The target is an SprT-like domain-containing protein from an archaeon.

Target sequence: MEQKLQEIFNHYNKKYRLNLKLILNPFTKIGGGAYFTGMTKTITIHLQRLLTYYHNSPTFRKRIGKIDVNILPIFALLHEFKHAIERCKDADEYDYKYFSFTGNYHKNPAELEADAFARKELNKWI

Starting binder sequence: MSEETEEDVDELEKIVKVVEKKVGRSMGGKKNIKFLRKVLNQLPEDDPDYIMIAKLIKQVKKVYYKNPENPDTKKLRQLIFNIRDIAKKHHH

The predicted pose of the binder on its target:
């Protein structure tokens, strides 16, 4: 899995010229399963926490649908890449739109757009 | 979270309100501060993200109080969004 994620990461990082970093399975006590951090230009994937989040979040499963556990990390990586792509276009505007949204997290337009991108791109890797 | 960090978060909330009013655009306000408190209460005080958030809040205070009548809203906005960006790591 980790080698596949590194291959996919290198492809999109080069394609979109993002100069990102990838962290897989950080040694932190707590944290999310997958996230993009704009301040450090880093995508982070923690495989076990991502799986736990998928099983424990009905709203997440409702948003993305049922997904194979072997495909979920690829989907998550592609989802986070969309955040990085959009922030690269205009960081201030991206940050305003993302962080000013006060509705349910899973209804954030930026999250929905990232899901749509991930769903479209996933077919290239499965 | 420590008593010092609780006071700093209270001060951050006040500063965010001032920045939102001066720029005329929401930064998520009260909801974002509520989420930040949740994250800081879950993190150990020696966690690198706790330390970075606490440091960034002190930087927000320093920038604001340098000129509170005419604060550097661009710099403040960048710092406030960086705090939220780190906290987002802990959304689950």
């Amino acid at each position: 899995m980790e080698q596949k994620l590194q291959e996919i990461f290198n492809h999109y990082n080069k394609k979109y010229r993002l100069n990102l970093k990838l962290i897989l399975n950080p040694f932190t006590k707590i944290g999310g399963g997958a996230y993009f951090t704009g301040m450090t230009k880093t995508i982070t994937i923690h495989l076990q926490r991502l799986l736990t989040y998928y099983h424990n979040s009905p709203t997440f499963r409702k948003r993305i649908g049922k997904i194979d556990v072997n495909i979920l990390p690829i989907f998550a990586l592609l989802h986070e890449f969309k955040h990085a792509i959009e922030r690269c276009k205009d960081a201030d505007e991206y940050d305003y739109k993302y962080f000013s949204f006060t509705g349910n997290y899973h209804k954030n337009p930026a999250e929905l757009e990232a899901d749509a991108f991930a769903r479209k791109e996933l077919n290239k890797w499965i | 979270m420590s008593e010092e960090t609780e006071e700093d978060v209270d001060e951050l909330e006040k500063i965010v309100k001032v920045v939102e009013k001066k720029v005329g655009r929401s930064m998520g306000g009260k909801k974002n501060i509520k989420f930040l408190r949740k994250v800081l209460n879950q993190l150990p005080e020696d966690d690198p993200d706790y330390i970075m958030i606490a440091k960034l809040i002190k930087q927000v205070k320093k920038v604001y109080y340098k000129n509170p009548e005419n604060p550097d809203t661009k710099k403040l906005r960048q710092l406030i969004f960086n705090i939220r960006d780190i906290a987002k790591k802990h959304h689950h």

Every structure and binding effect described here is a computed prediction, and none comes from a measurement.

Is the L56P variant predicted to be a better binder than the starting design? No, it is predicted to be worse. L56, in the binder's third helix, only grazes the target's M39. Proline makes no lasting contact, and the binder's K89 also slips off the target's T37. Since proline lacks the backbone NH that a helix relies on, the cost probably comes from disturbing the binder's fold.

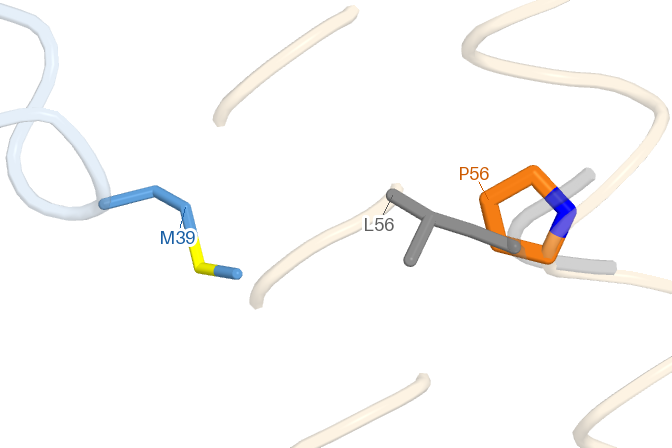
L56P near the target's M39, with the old side chain in gray, the new one in orange and target residues in blue. The close-ups each come from a single predicted structure, whose polar contacts are dashed; the text follows the consensus of the predictions, so the two can differ.

Suppose D85E were present. Would this candidate become a poorer binder? Yes, a poorer one, by prediction. D85, in the binder's fourth helix, rests against the target's T37 and F99 and hydrogen-bonds to the backbone of G38 and M39. Glutamate keeps those bonds but leaves F99. The binder's M27 gains contact with target Y96, while its K88 and K89 let go of target F36 and T37. The charge is unchanged, so the extra length seems to be the trouble.

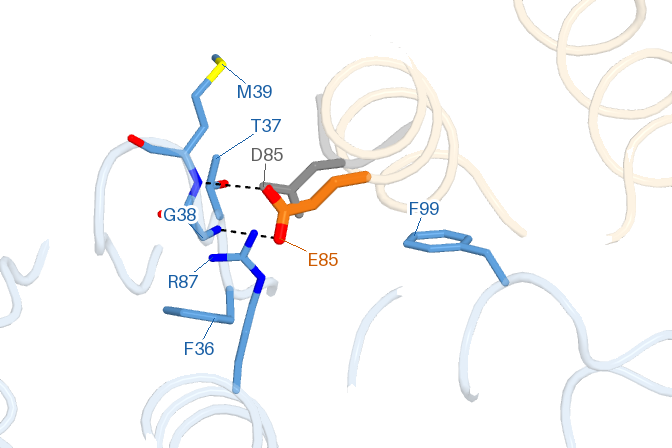
D85E with the target's T37, G38, M39 and F99.

Does D85N help or hurt? It is predicted to hurt badly. No reliable bound arrangement emerges, so there are no new contacts to compare. Asparagine is about the size of aspartate but is neutral, with a hydrogen-bond donor in place of an acceptor. That suggests the target's backbone at G38 and M39 favors a charged carboxylate.

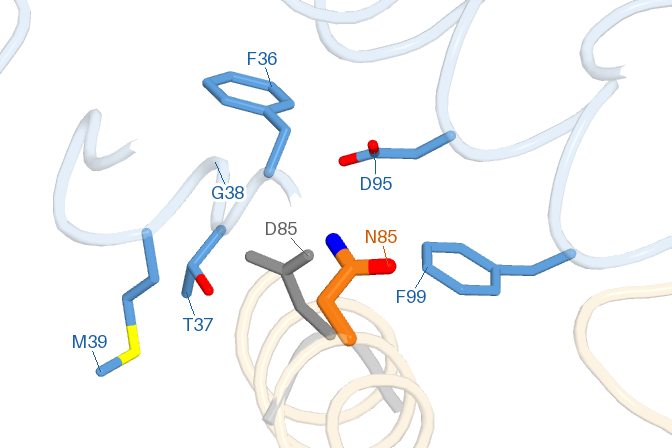
D85N, laid onto the earlier design's pose, with the target's T37, G38, M39 and F99.

Would the R25L variant bind more weakly than the best design so far, or more strongly? More weakly, the prediction says. From a binder loop, R25 forms a salt bridge with the target's E93 and lies against Y96. Leucine keeps only the ring contact, and the binder's R77 also loses its hold on target D92 and Y96. New hydrogen bonds from binder S26 and R84 do not appear to compensate. This acidic stretch of the target seems to want positive partners.

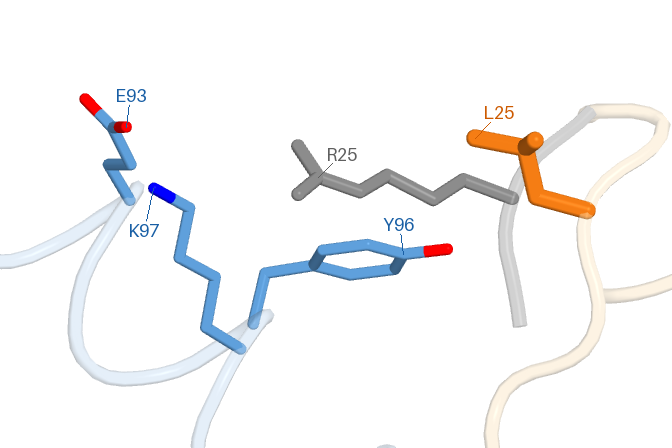
R25L with the target's E93, Y96 and K97.

With K88E, is binding tightened or loosened? Loosened, by the look of the model. K88, in the binder's fourth helix, hydrogen-bonds to the backbone of the target's F36 and lies along Y98 and F99. Glutamate hydrogen-bonds to target Y98 and Y105 instead and stays against Y98, but gives up F36 and F99. It cannot donate a hydrogen bond to a backbone carbonyl as lysine can, which may be why the exchange falls short.

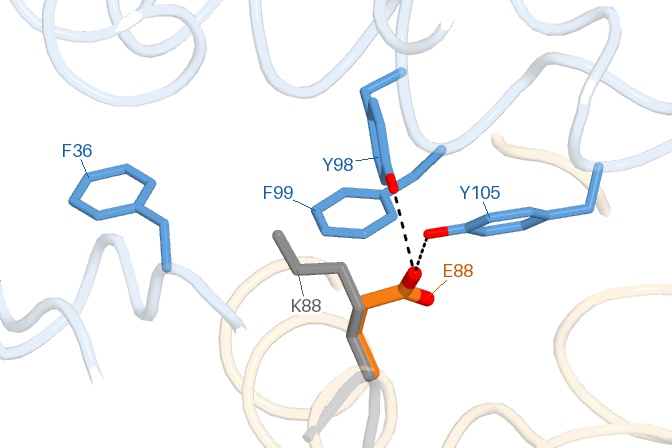
K88E with the target's F36, Y98, F99 and Y105.

Relative to the best design so far, is the G28M variant a tighter or a looser binder? Looser, as computed. G28 sits in a binder loop, just brushing the target's F99, S100 and T102, and methionine finds no stable partner. Binder R84 gains a hydrogen bond to the target's F99 backbone, but binder N32 loses its own, and K31 comes away from target T102. Glycine's small size or flexibility may be what lets this segment settle.

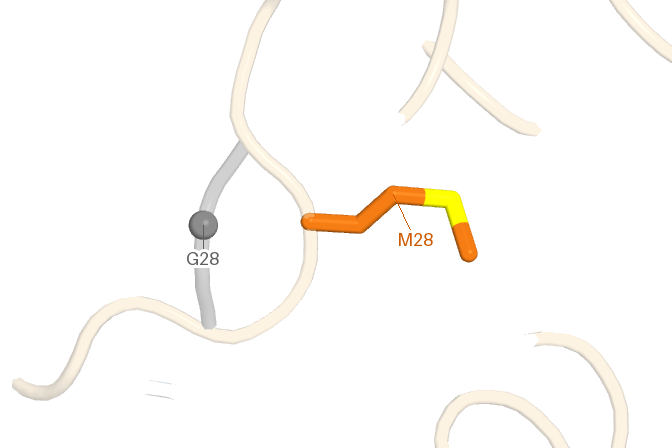
G28M, with the old binder laid onto the new pose and no target residue close enough to draw.

Is the K88L variant predicted to be the better binder here? No, the prediction is worse. Leucine still lies against the target's Y98 and F99, and the binder's M27 picks up target Y96, but a hydrocarbon side chain cannot bond to the F36 backbone. Glutamate lost the same bond, which suggests that it matters in the starting design.

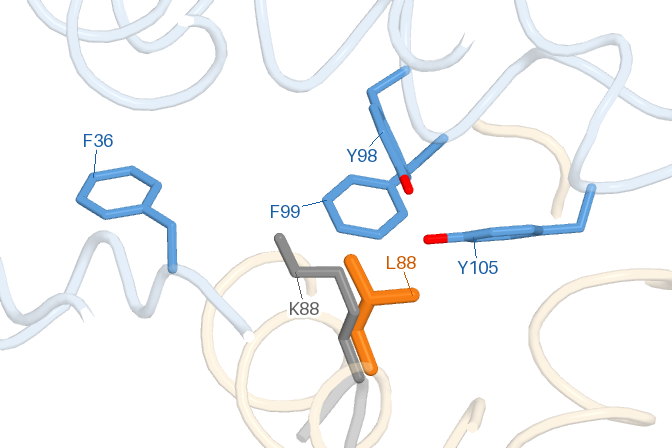
K88L with the target's F36, Y98, F99 and Y105.

Suppose N82L were present. Would the modelled binding suffer? Yes, it would. N82, in the binder's fourth helix, touches the target's M39, and so does leucine. A nonpolar partner sounds suitable for methionine, yet binder I86 loses M39 and binder K89 loses target T37. The bulkier leucine may nudge the helix out of place.

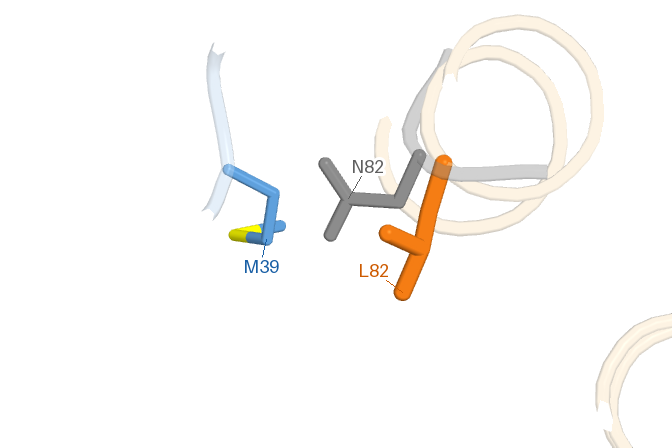
N82L beside the target's M39.

Does D85M help or hurt? It hurts, according to the prediction. Methionine reaches the target's R87 but abandons T37, F99 and the backbone bonds to G38 and M39. As with glutamate, binder M27 gains target Y96 while K88 and K89 lose F36 and T37. Taken together, the mutations at this position point to a need for both short length and negative charge.

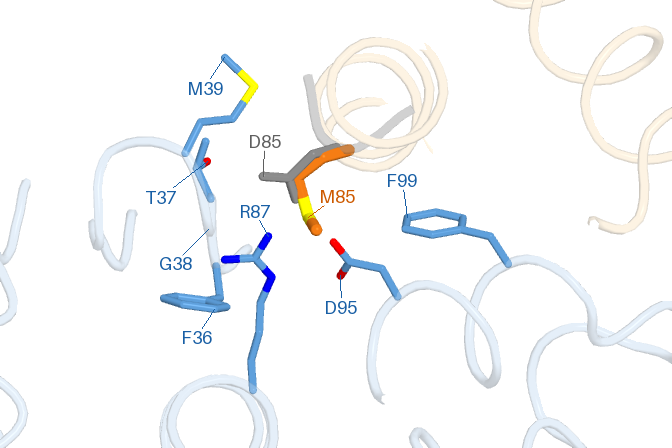
D85M with the target's T37, G38, M39, R87 and F99.

Would the R84F variant bind more weakly or more strongly? More strongly, the model suggests. R84, in the binder's fourth helix, leans on the target's F99. Phenylalanine does too, and binder N32 now presses against that ring as well. An aromatic ring is plausibly a better neighbor for F99 than a flexible, charged chain. The gain comes even though binder K31 loses its hydrogen bond to target T102, and D85 loses its T37 contact and M39 bond. R84F is carried forward into the best design so far.

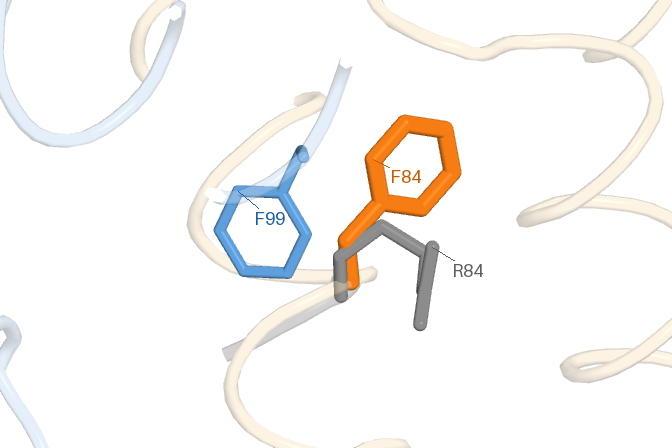
R84F beside the target's F99.

With K89H added, is binding tightened or loosened? Tightened, in the prediction. Near the end of the binder's fourth helix, K89 touches the target's Y35 and makes a backbone-to-backbone hydrogen bond with G32. Histidine keeps these, settles against T37, and hydrogen-bonds to both T37 and the backbone of F36. Its compact ring can donate and accept hydrogen bonds, which seems to suit this target strand. Binder L56 also closes on target M39, and K88 on Y105. K89H joins R84F in the best design so far.

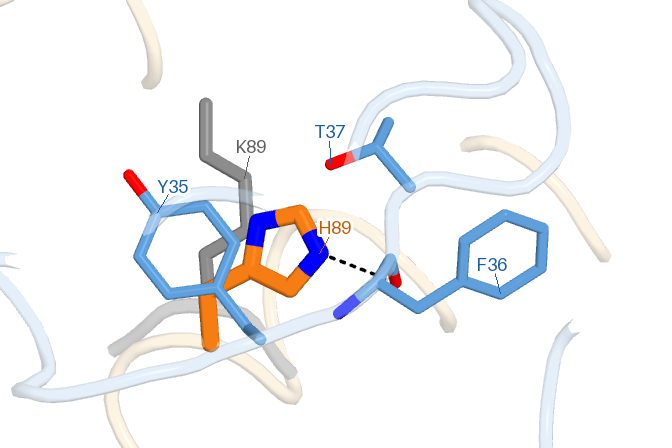
K89H with the target's Y35, F36 and T37.

Relative to that design, is the F81L variant a tighter or a looser binder? It is predicted to be looser. From the binder's fourth helix, F81 spans D95, Y96 and F99 on a target helix, whereas leucine misses Y96. Binder H89 also loses its bond to target F36, although H92 gains one to target Y53. Being nonpolar is apparently not enough here, and the breadth of the ring seems to count.

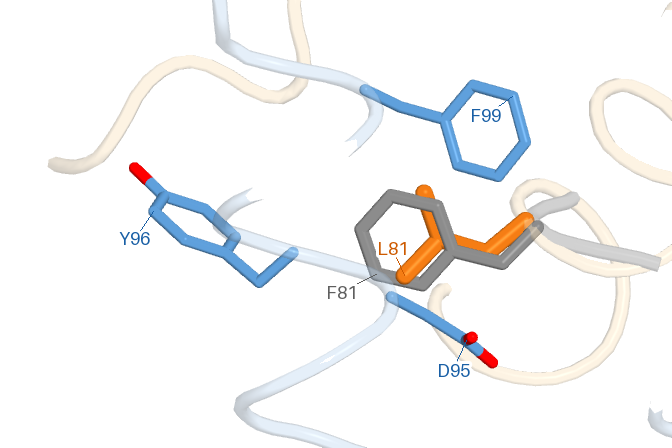
F81L with the target's D95, Y96 and F99.

Is the K88P variant predicted to be the better binder? No, it is predicted to be far worse. K88 now lies against the target's Y98, F99 and Y105, and proline keeps a steady hold on none of them. The binder shifts on the target, and its H89 loses the bond to target F36. Proline probably distorts the helix that carries much of the interface.

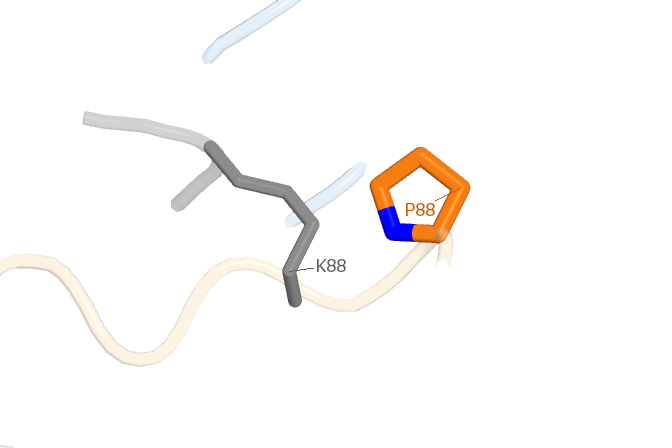
K88P, with the old binder laid onto the new pose and no target residue close enough to draw.

Suppose F81E were present. Would this candidate become a poorer binder? Yes, a far poorer one in the prediction. The model cannot place it on the target with confidence, so any explanation rests on the old contacts. Glutamate would remove the ring that meets the target's Y96 and F99 and put a negative charge near its D92 and D95, a likely source of repulsion.

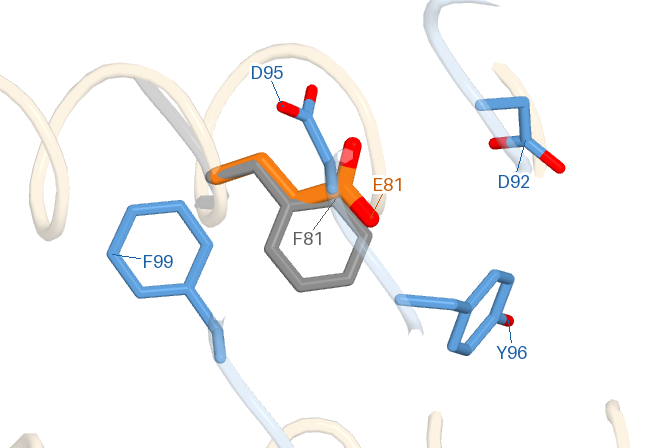
F81E, laid onto the earlier design's pose, with the target's D92, D95, Y96 and F99.

Does N32R help or hurt? Neither, as far as the prediction goes. N32, in the binder's second helix, touches the target's F99 and hydrogen-bonds to its backbone. Arginine does the same and also reaches the backbone of F101. But binder K31 gives up target F101 for T102, and K88 leaves Y105, so contacts seem mostly to be traded. The design keeps N32.

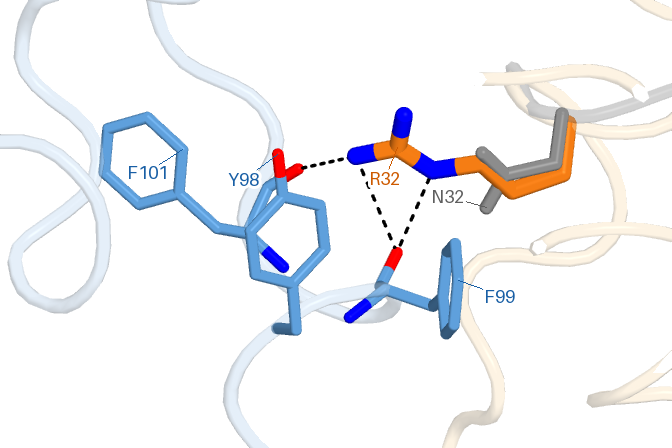
N32R with the target's Y98, F99 and F101.

Would the H91L variant bind more weakly or more strongly? Probably neither, since the predictions are roughly equal. H91, in the binder's tail, rests on the target's Y105, and leucine takes its place there. Binder K88 loses Y105 and H89 loses its bond to target F36, without evident cost. The contact at the tail does not seem to need histidine's polarity, but the mutation is not kept.

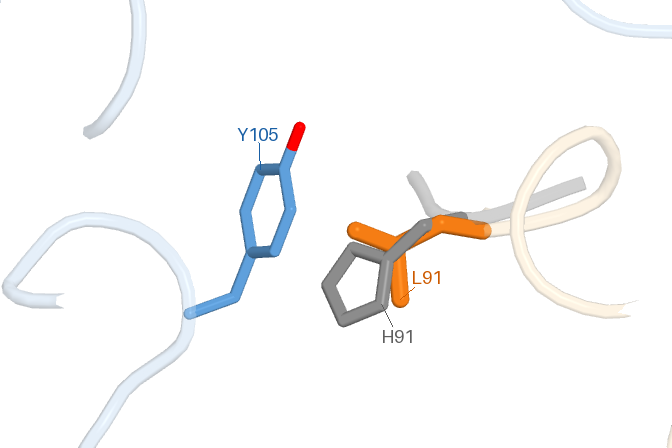
H91L beside the target's Y105.

With K88S, is binding tightened or loosened? Seemingly neither, as modelled. Lysine lay against the target's Y98, F99 and Y105, while the short serine only skims F99, and binder H89 loses its hydrogen bond to target T37. The contacts do not explain why so much can be given up so cheaply. K88 stays, although its side chain appears to contribute little to this design.

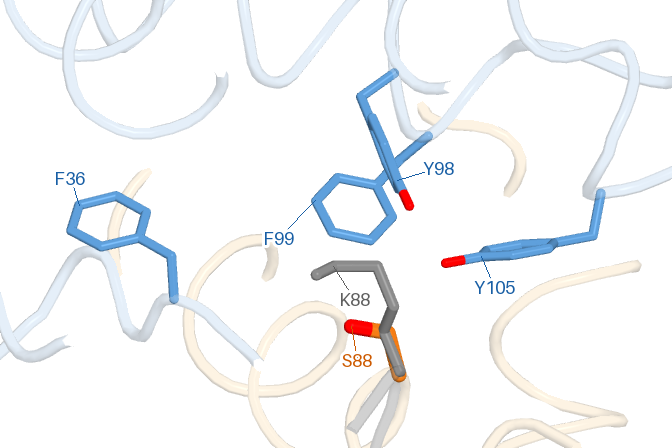
K88S with the target's F36, Y98, F99 and Y105.

Relative to the best design so far, is the V23D variant a tighter or a looser binder? Neither, because the predicted affinity is about the same. V23, in the binder's first helix, makes only glancing contact with the target's Y96, as does aspartate. The position is probably too peripheral for the added charge to matter, and the valine is retained.

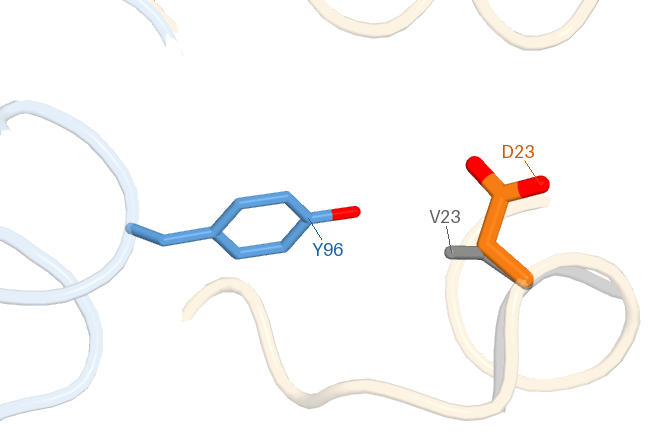
V23D near the target's Y96.

Is K88L, now alongside R84F and K89H, predicted to give the better binder? No, it is predicted to be comparable, and it is not kept. Leucine holds the target's Y98 and F99 but not Y105, and binder H89 loses its bond to target F36. The same mutation hurt the starting design, where lysine bonded to the F36 backbone. Here lysine already lacks that bond, so there may be less to lose. A mutation's predicted effect can depend on its neighbors.

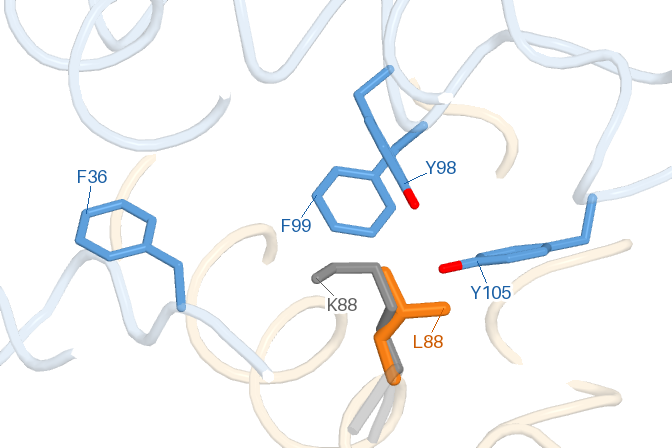
K88L in the design carrying R84F and K89H, with the target's F36, Y98, F99 and Y105.

The best design overall carries R84F and K89H. It is predicted to bind far better than the starting design, with a confidently modelled interface.

Final binder sequence: MSEETEEDVDELEKIVKVVEKKVGRSMGGKKNIKFLRKVLNQLPEDDPDYIMIAKLIKQVKKVYYKNPENPDTKKLRQLIFNIFDIAKHHHH

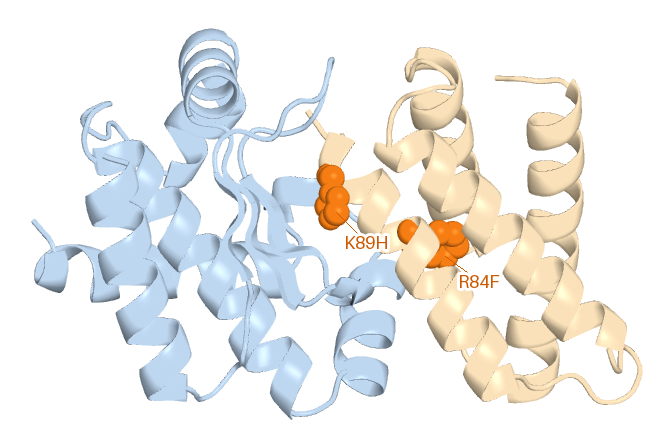
The final complex, with the target in pale blue, the binder in pale orange and the side chains that differ from the start as orange spheres.

What, then, does this target want from a binder? The predictions favor an intact fourth helix that serves two target surfaces. Facing the target helix that bears Y96 and F99, they favor aromatic rings at binder positions 81 and 84. Facing the target's Y35 through M39, they favor a short, negatively charged aspartate at 85, a histidine at 89 to hydrogen-bond with the strand, and asparagine over leucine at 82. Around this core, the binder's R25 and R77 pair with the target's E93 and D92, and glycine at 28 appears to help K31 and N32 reach the target's backbone.

The predictions disfavor proline at helical positions 56 and 88, a smaller or acidic residue at 81, a longer or neutral one at 85, and loss of the positive charge at 25. Binder positions 23, 32 and 91 tolerate the mutations tried, and 88 accepts serine or leucine once F84 and H89 are in place, though none of these changes brings a predicted gain.